# Mutating a minibinder against TrmO

The target is the tRNA (N6-threonylcarbamoyladenosine(37)-N6)-methyltransferase TrmO from Thermotogota, or possibly one domain of it: MNIQYKPIGIVHSPYVEKSQAPRQGVLNEKHEFVIEVFQDFSEGLDGIEQYDYLIVLCHFHQSQFKGLKIFPHGSSEKRGVFATRSPNHPNPIAFSVAKLIRREGNSLIVKCMDAINGTPVLDIKPYIPSLDSKP

The starting design is a minibinder of 87 residues: SKASAKAKAKAKKNKKAIKRLKSQMKRLLKRFKKRKITEEQVRAEIYKINQRAAKNAPPEEAEVIFEIIIEVIIKIFKIIRKRKKNG

A model of the two together, with the target as the first chain:
Amino acid sequence: MNIQYKPIGIVHSPYVEKSQAPRQGVLNEKHEFVIEVFQDFSEGLDGIEQYDYLIVLCHFHQSQFKGLKIFPHGSSEKRGVFATRSPNHPNPIAFSVAKLIRREGNSLIVKCMDAINGTPVLDIKPYIPSLDSKP
Amino acid sequence: SKASAKAKAKAKKNKKAIKRLKSQMKRLLKRFKKRKITEEQVRAEIYKINQRAAKNAPPEEAEVIFEIIIEVIIKIFKIIRKRKKNG
Repeated sequence: MNIQYKPIGIVHSPYVEKSQAPRQGVLNEKHEFVIEVFQDFSEGLDGIEQYDYLIVLCHFHQSQFKGLKIFPHGSSEKRGVFATRSPNHPNPIAFSVAKLIRREGNSLIVKCMDAINGTPVLDIKPYIPSLDSKP
Repeated sequence: SKASAKAKAKAKKNKKAIKRLKSQMKRLLKRFKKRKITEEQVRAEIYKINQRAAKNAPPEEAEVIFEIIIEVIIKIFKIIRKRKKNG
């Protein structure tokens, strides 16, 4: 089995290094980000404006996979990577729930992200609280 | 006071840097509108400008600096969209 993805867009961000981004992107309501969706995928944006929040899946393009167990922040014990949101995954996919502020053509202006500038976008889905928010 | 004078000097330096960025972004947009640079070139220039601005921005000015970049980025991408619909 061979799996290949293509980027559908790029994140434009005020952060150029991971150390500049807040640890909790969901609390980052201070800065706007631009999700640029490439023209070939533009029709996929039809209807997106009805949602307040979007699930944005990105590629951690600067990540290097270093193994299936890591030390989580503040821990002296290793944990399996799938029990973390670390970029250190066999497939380094970032998961963000971004607040949609407005759409300008093929650009989505959003808040509540922590992606660095130039991060490739793999997919966008609506966040649906009744489906995605579990107690 | 020395602290007040230092703060005033820093604010003046930051204001000058913001003015230069605005001019740089306006020139980039103009060159792209006039087809002096290609889509690949303008995307590379946007990346370079944002990288440098984000690296050098004082934290207190980071929001304003990125807003200047966003305004022009959106205009450039609207031109790209229009050109691809017409081509």

The site consists mostly of strands and loops. Binder helix 3 lies across target H12, V34 and I109 and the acidic E32, E36 and E104, while helix 2 reaches target S13, V16, E36 and N117.

All structures and outcomes here are computed, and none is measured in a lab. Each trial mutates the best design so far, called the parent, and is compared with it.

## Trial 1

What happens when the binder takes I69Y and I79V?

The calculation favors the pair, and this design becomes the parent. Binder I69 has no stable contact, whereas Y69 rests against target H12 and hydrogen bonds to it, plausibly because tyrosine offers a longer reach and a hydroxyl. Binder I73 also gains target V34. Position 79 stays off the interface, though its effect is not tested separately.

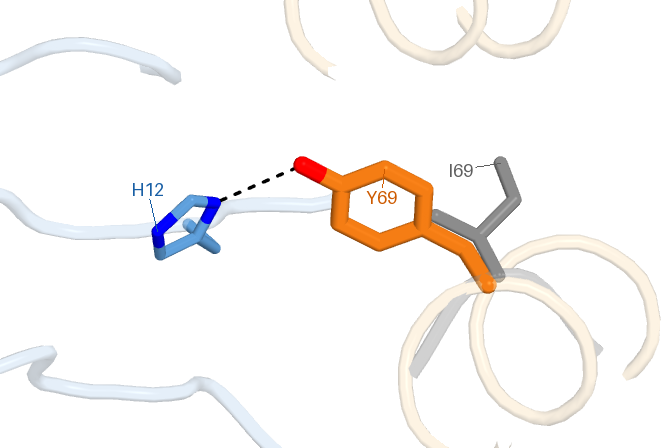
I69Y is shown beside target H12, with the old side chain gray, the new one orange and the target blue. The close-ups each come from a single predicted structure, whose polar contacts are dashed; the description keeps to bonds found in a majority of the models.

## Trial 2

How do R43Q, F66M and I73V fare together?

They are strongly disfavored. In the parent, binder R43 forms a salt bridge with target E36, F66 covers target H12, S13, P14 and E32, and I73 sits on target H12 and V34. The variant cannot be placed reliably. Losing a charge and some hydrophobic bulk may matter, but no single mutation can be blamed.

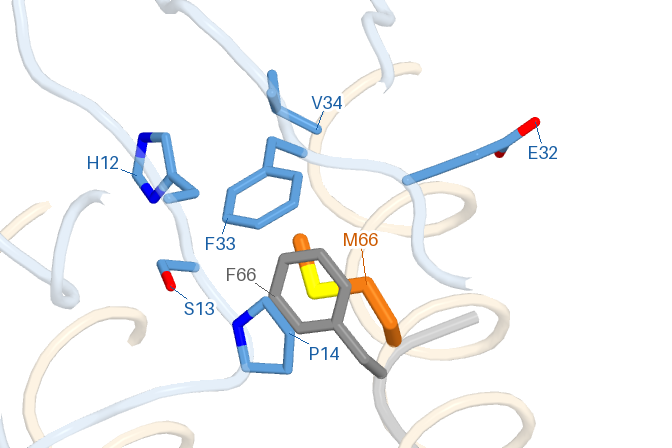
F66M is shown with target H12, S13, P14 and E32 to V34.

## Trial 3

What if F66M comes with E63K instead?

This pair is expected to help, and both mutations are carried forward. Binder M66 keeps phenylalanine's contacts with target H12, S13 and P14 but leaves E32. Binder E63 leans on target H31, while K63 only grazes K30 and H31. Elsewhere, binder A54 gains target P14 and binder I74 loses target I109. Flexible methionine may fit this surface well, and it evidently is not enough by itself to explain trial 2.

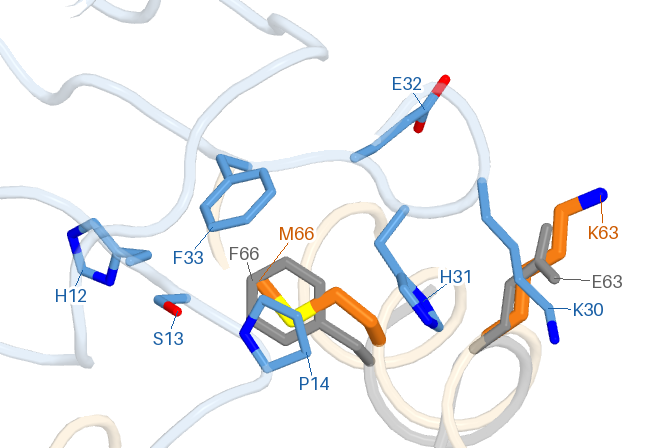
F66M and E63K appear with target H12 to P14 and K30 to F33.

## Trial 4

What is the effect of I73F with I74K?

The calculation disfavors them heavily. The parent's I73 touches target H12 and V34, and its I74 touches target E104, but the variant has no dependable placement. A ring may crowd position 73, and lysine may be a poor substitute for a compact hydrophobic residue, even beside a glutamate.

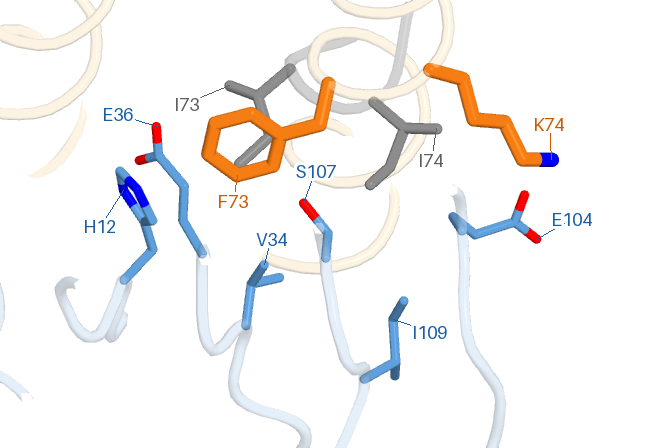
I73F and I74K are shown among target H12, V34, E36, E104 and I109.

## Trial 5

And if I73F is paired with Y69N?

This too is expected to hurt greatly. The model finds no convincing arrangement, so the new contacts are unknown. Asparagine is probably too short to reproduce the packing and hydrogen bond of binder Y69 on target H12. I73F recurs from trial 4, which casts suspicion on it without isolating it.

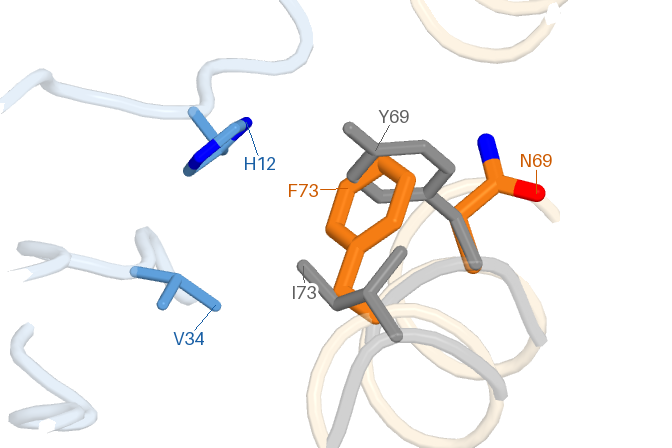
I73F and Y69N appear beside target H12 and V34.

## Trial 6

How does helix 2 respond to R43H and I46M?

The variant is strongly disfavored. The parent's R43 pairs with target E36 and its I46 brushes target H12, while the variant's position is uncertain. Histidine is shorter than arginine and mostly neutral, so, like glutamine in trial 2, it probably cannot keep the salt bridge.

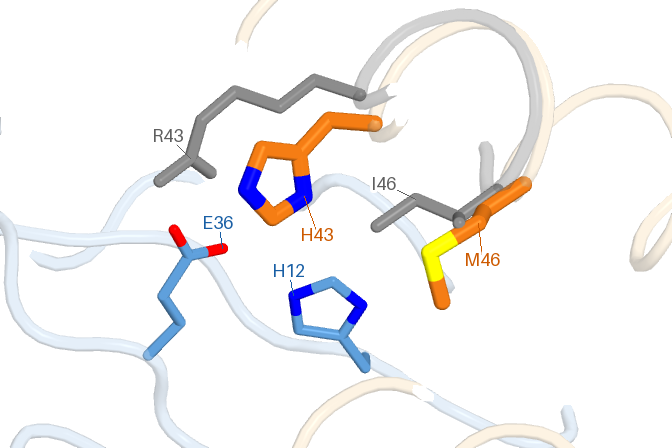
R43H and I46M are laid onto the parent's pose, near target H12 and E36.

## Trial 7

What follows from K63P and I70L?

They are expected to hurt badly. Binder P63 settles against target H31, and L70 keeps target V34 but lacks isoleucine's contact with E32. Binder A54 also loses target P14, and binder M66 loses target H12. Proline's constrained backbone or leucine's different branching could be shifting the fit.

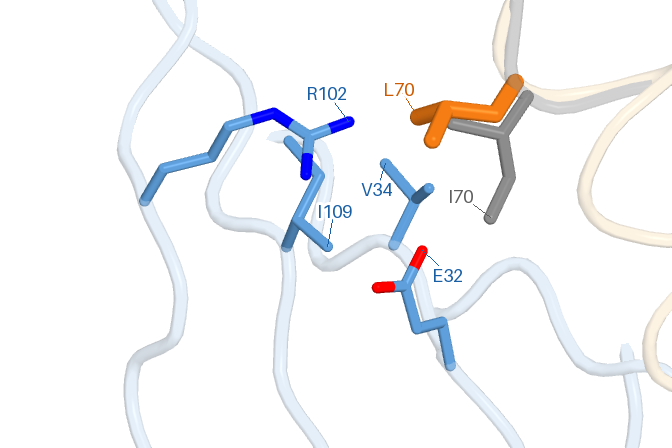
I70L is shown with target E32, V34, R102 and I109.

## Trial 8

How do A54I, I74K and K84Y compare with the parent?

The calculation disfavors them by a wide margin. In the parent, binder A54 touches target P14 and makes a backbone hydrogen bond to target Q20, while I74 and K84 meet target E104 and Q39, respectively. No trustworthy complex emerges for the variant. Crowding at position 54 is one possible cause, and the return of I74K is another.

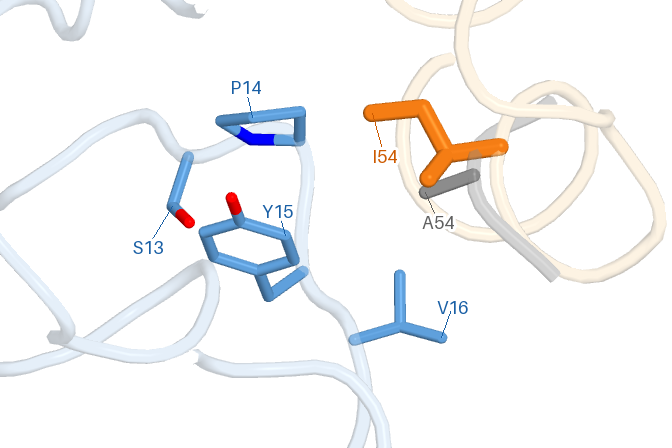
A54I appears beside target S13, P14, Y15 and V16.

## Trial 9

What do S4E, N50H and E67D do?

Together they are favored, and all three enter the parent. Binder H50 keeps asparagine's hydrogen bond to the backbone of target S13 but gives up N117. Position 67, previously without a stable contact, now puts a negative charge near target E32, and position 4 remains off the interface.

Binder K55 gains a salt bridge with target E17, which may offset binder A54, I73 and F77 losing their packing on target P14, V34 and H12, respectively. The contacts do not clearly explain the gain.

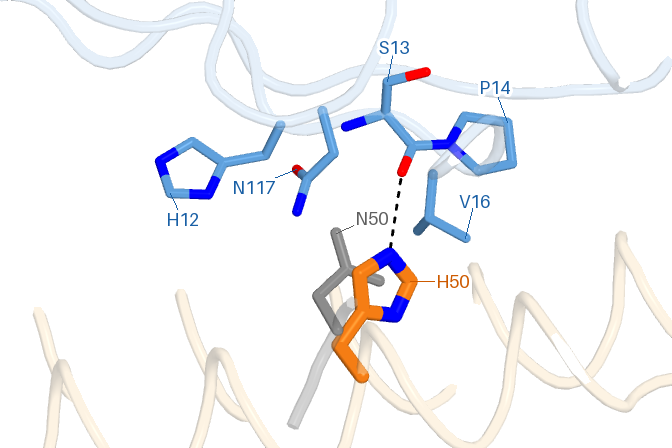
N50H is shown with target H12, S13, P14, V16 and N117.

## Trial 10

What comes of Y47L, K63N and I74Y?

The set is expected to hurt severely. The parent's Y47 skims target N117, its K63 lies against target K30, and its I74 sits on target E104 and I109. Tyrosine may be too large for that last spot, but without a reliable model of the complex the cause stays open.

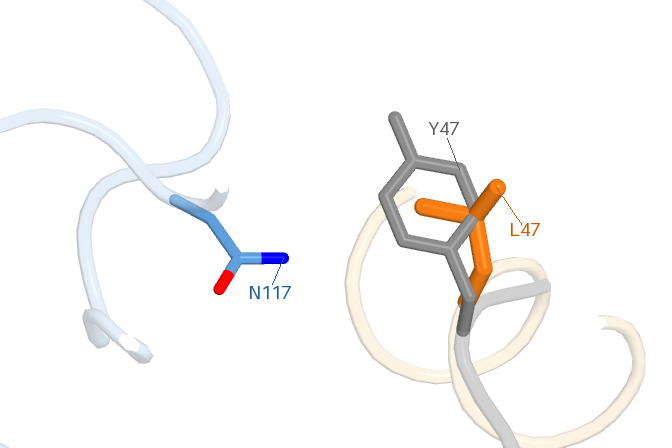
Y47L is laid onto the parent's pose, beside target N117.

## Trial 11

How does the design fare with Q51I and M66Y?

It is heavily disfavored. Binder I51 still touches target V16 but cannot make glutamine's hydrogen bond to N117. Binder Y66 keeps methionine's contacts and adds hydrogen bonds to the backbone of target H12 and E32. However, binder A54 loses its bond to target Q20, and binder I70 leaves target E32. The new bonds apparently do not repay these losses.

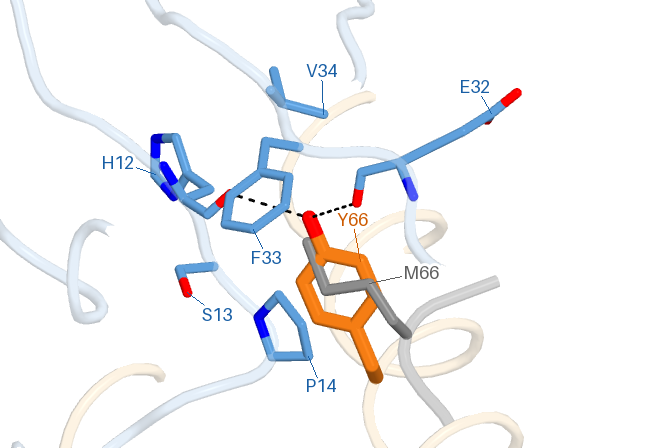
M66Y appears with target H12 to P14 and E32 to V34.

## Trial 12

What about K63D with I73V?

The calculation strongly disfavors the pair. Binder position 63 trades packing on target K30 for packing and a hydrogen bond with H31. The shorter V73 loses isoleucine's slight contact with target H12. Binder M66 and F77 pick up target F33 and H12, respectively, but binder I70 leaves target E32. Either mutation could be responsible.

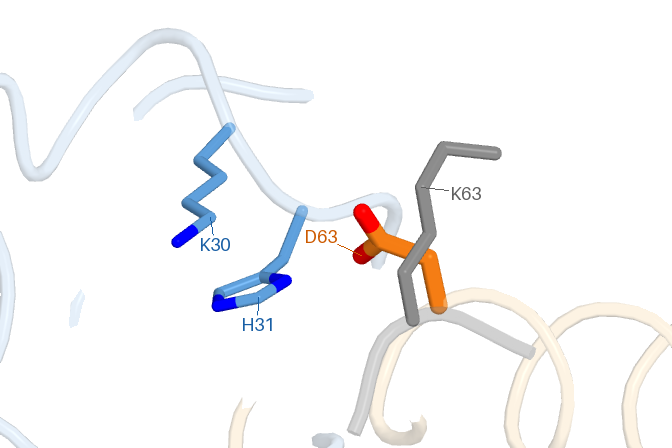
K63D is shown beside target K30 and H31.

## Trial 13

What is the result of A3V, A7T and I74R?

They are expected to hurt. Binder positions 3 and 7 make no stable target contact before or after. Where I74 rests on target E104 and I109, R74 hardly reaches E104, and binder I70 again loses target E32. Lost packing is the likeliest explanation, although binder I73 and K84 regain target V34 and Q39, respectively.

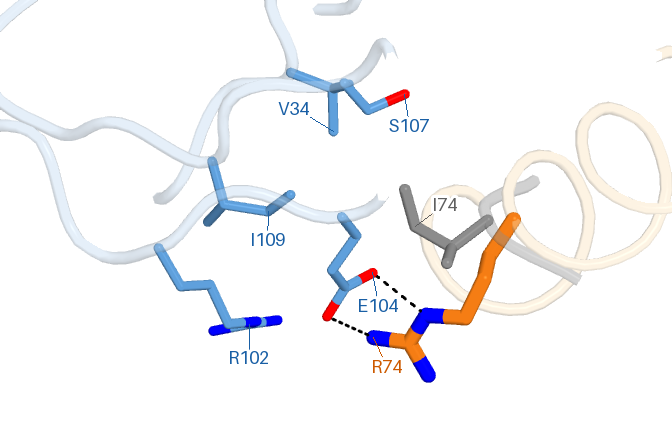
I74R appears among target V34, R102, E104, S107 and I109.

## Trial 14

How does I74R behave alongside Y47L?

This combination is disfavored by a large margin. Binder R74 forms a salt bridge with target E104, but loses I109 and approaches the positive R102. Binder L47 meets target G118 in place of tyrosine's light touch on N117, and binder Q51 loses its hydrogen bond to N117. Repulsion and the missing bond may outweigh the added contacts.

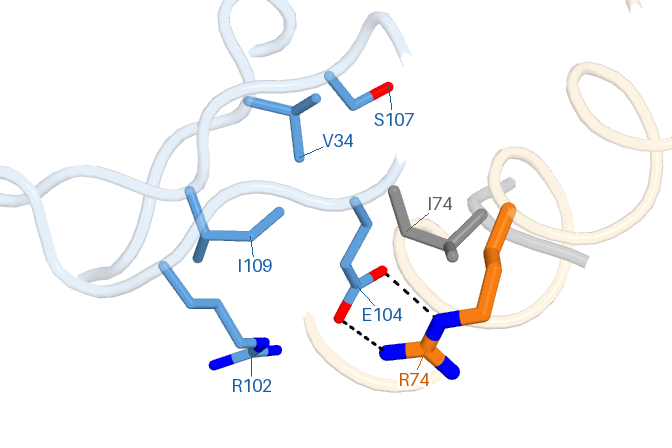
I74R is shown with target R102, E104 and I109 and their neighbors.

## Trial 15

And when I74R is combined with K63D?

The pair is expected to hurt greatly. Binder D63 adds a salt bridge to target K30 and a hydrogen bond to H31. Binder R74 bridges to target E104 and keeps I109, but again lies near R102. Meanwhile, binder H50 gains target P14 and V16, and binder M66 slips off target H12 and S13. The new charge pairs may come at the cost of central packing.

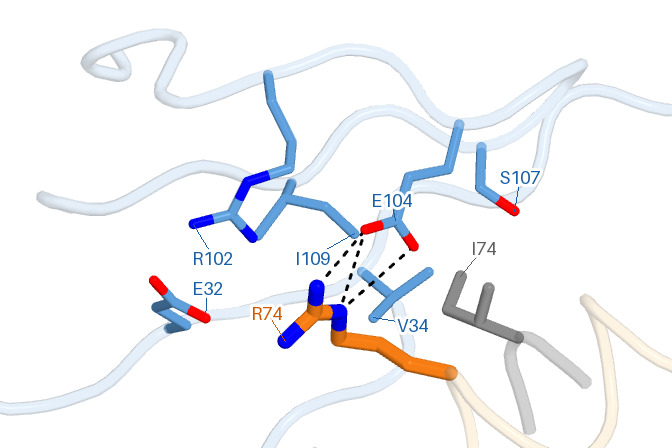
I74R appears with target E32, V34, R102, E104 and I109.

## Trial 16

What do F77L and K84R bring?

The calculation is essentially indifferent, so the parent stays. Binder L77 rests on target E36 as phenylalanine does, and R84 reaches target Q39, where the parent's K84 has no stable contact. An aromatic ring seems dispensable at position 77, at least in this pairing.

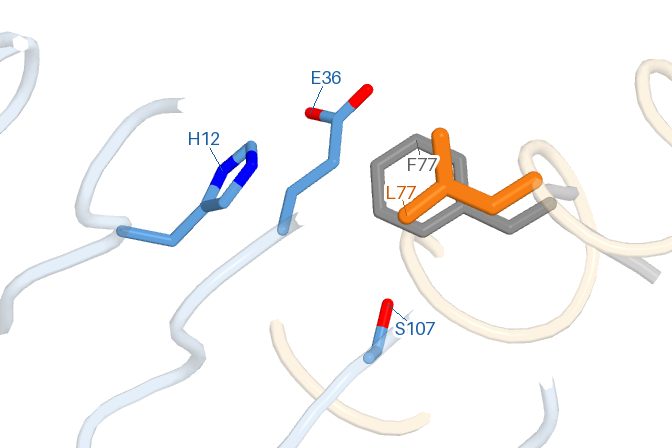
F77L is shown with target H12, E36 and S107.

## The resulting design

The best design carries S4E, N50H, E63K, F66M, E67D, I69Y and I79V. It is strongly favored over the start, and its interface is predicted with confidence.

Its sequence is: SKAEAKAKAKAKKNKKAIKRLKSQMKRLLKRFKKRKITEEQVRAEIYKIHQRAAKNAPPEEAKVIMDIYIEVIIKIFKVIRKRKKNG

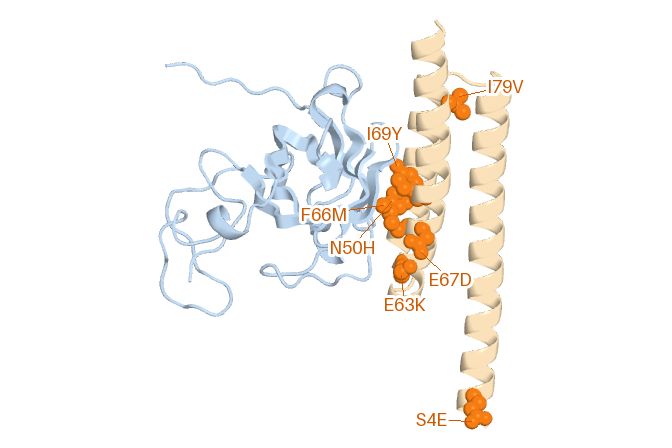
The whole final complex shows the target in pale blue and the binder in pale orange, with side chains that differ from the start as orange spheres.

## What this target wants from a binder

The predictions favor a largely hydrophobic face on binder helix 3. Flexible M66 covers target H12 to P14, Y69 offers target H12 a ring and a hydrogen bond, I70 lies on target E32 and V34, and I74 lies on target E104 and I109. Isoleucine appears preferable at binder position 73, while position 77 seems to accept phenylalanine or leucine.

On helix 2, they favor mostly polar partners: R43 for target E36, K55 for target E17, H50 for the backbone of target S13, and Q51 for target N117, with a small A54 against target V16.

The predictions disfavor designs that replace binder R43, resize I73, put lysine, arginine or tyrosine at 74, or exchange K63 for proline, asparagine or aspartate. Because the mutations come in groups, these preferences are inferences. Extra salt bridges and hydrogen bonds are not expected to help when they disturb the packing around target H12, E32 and I109.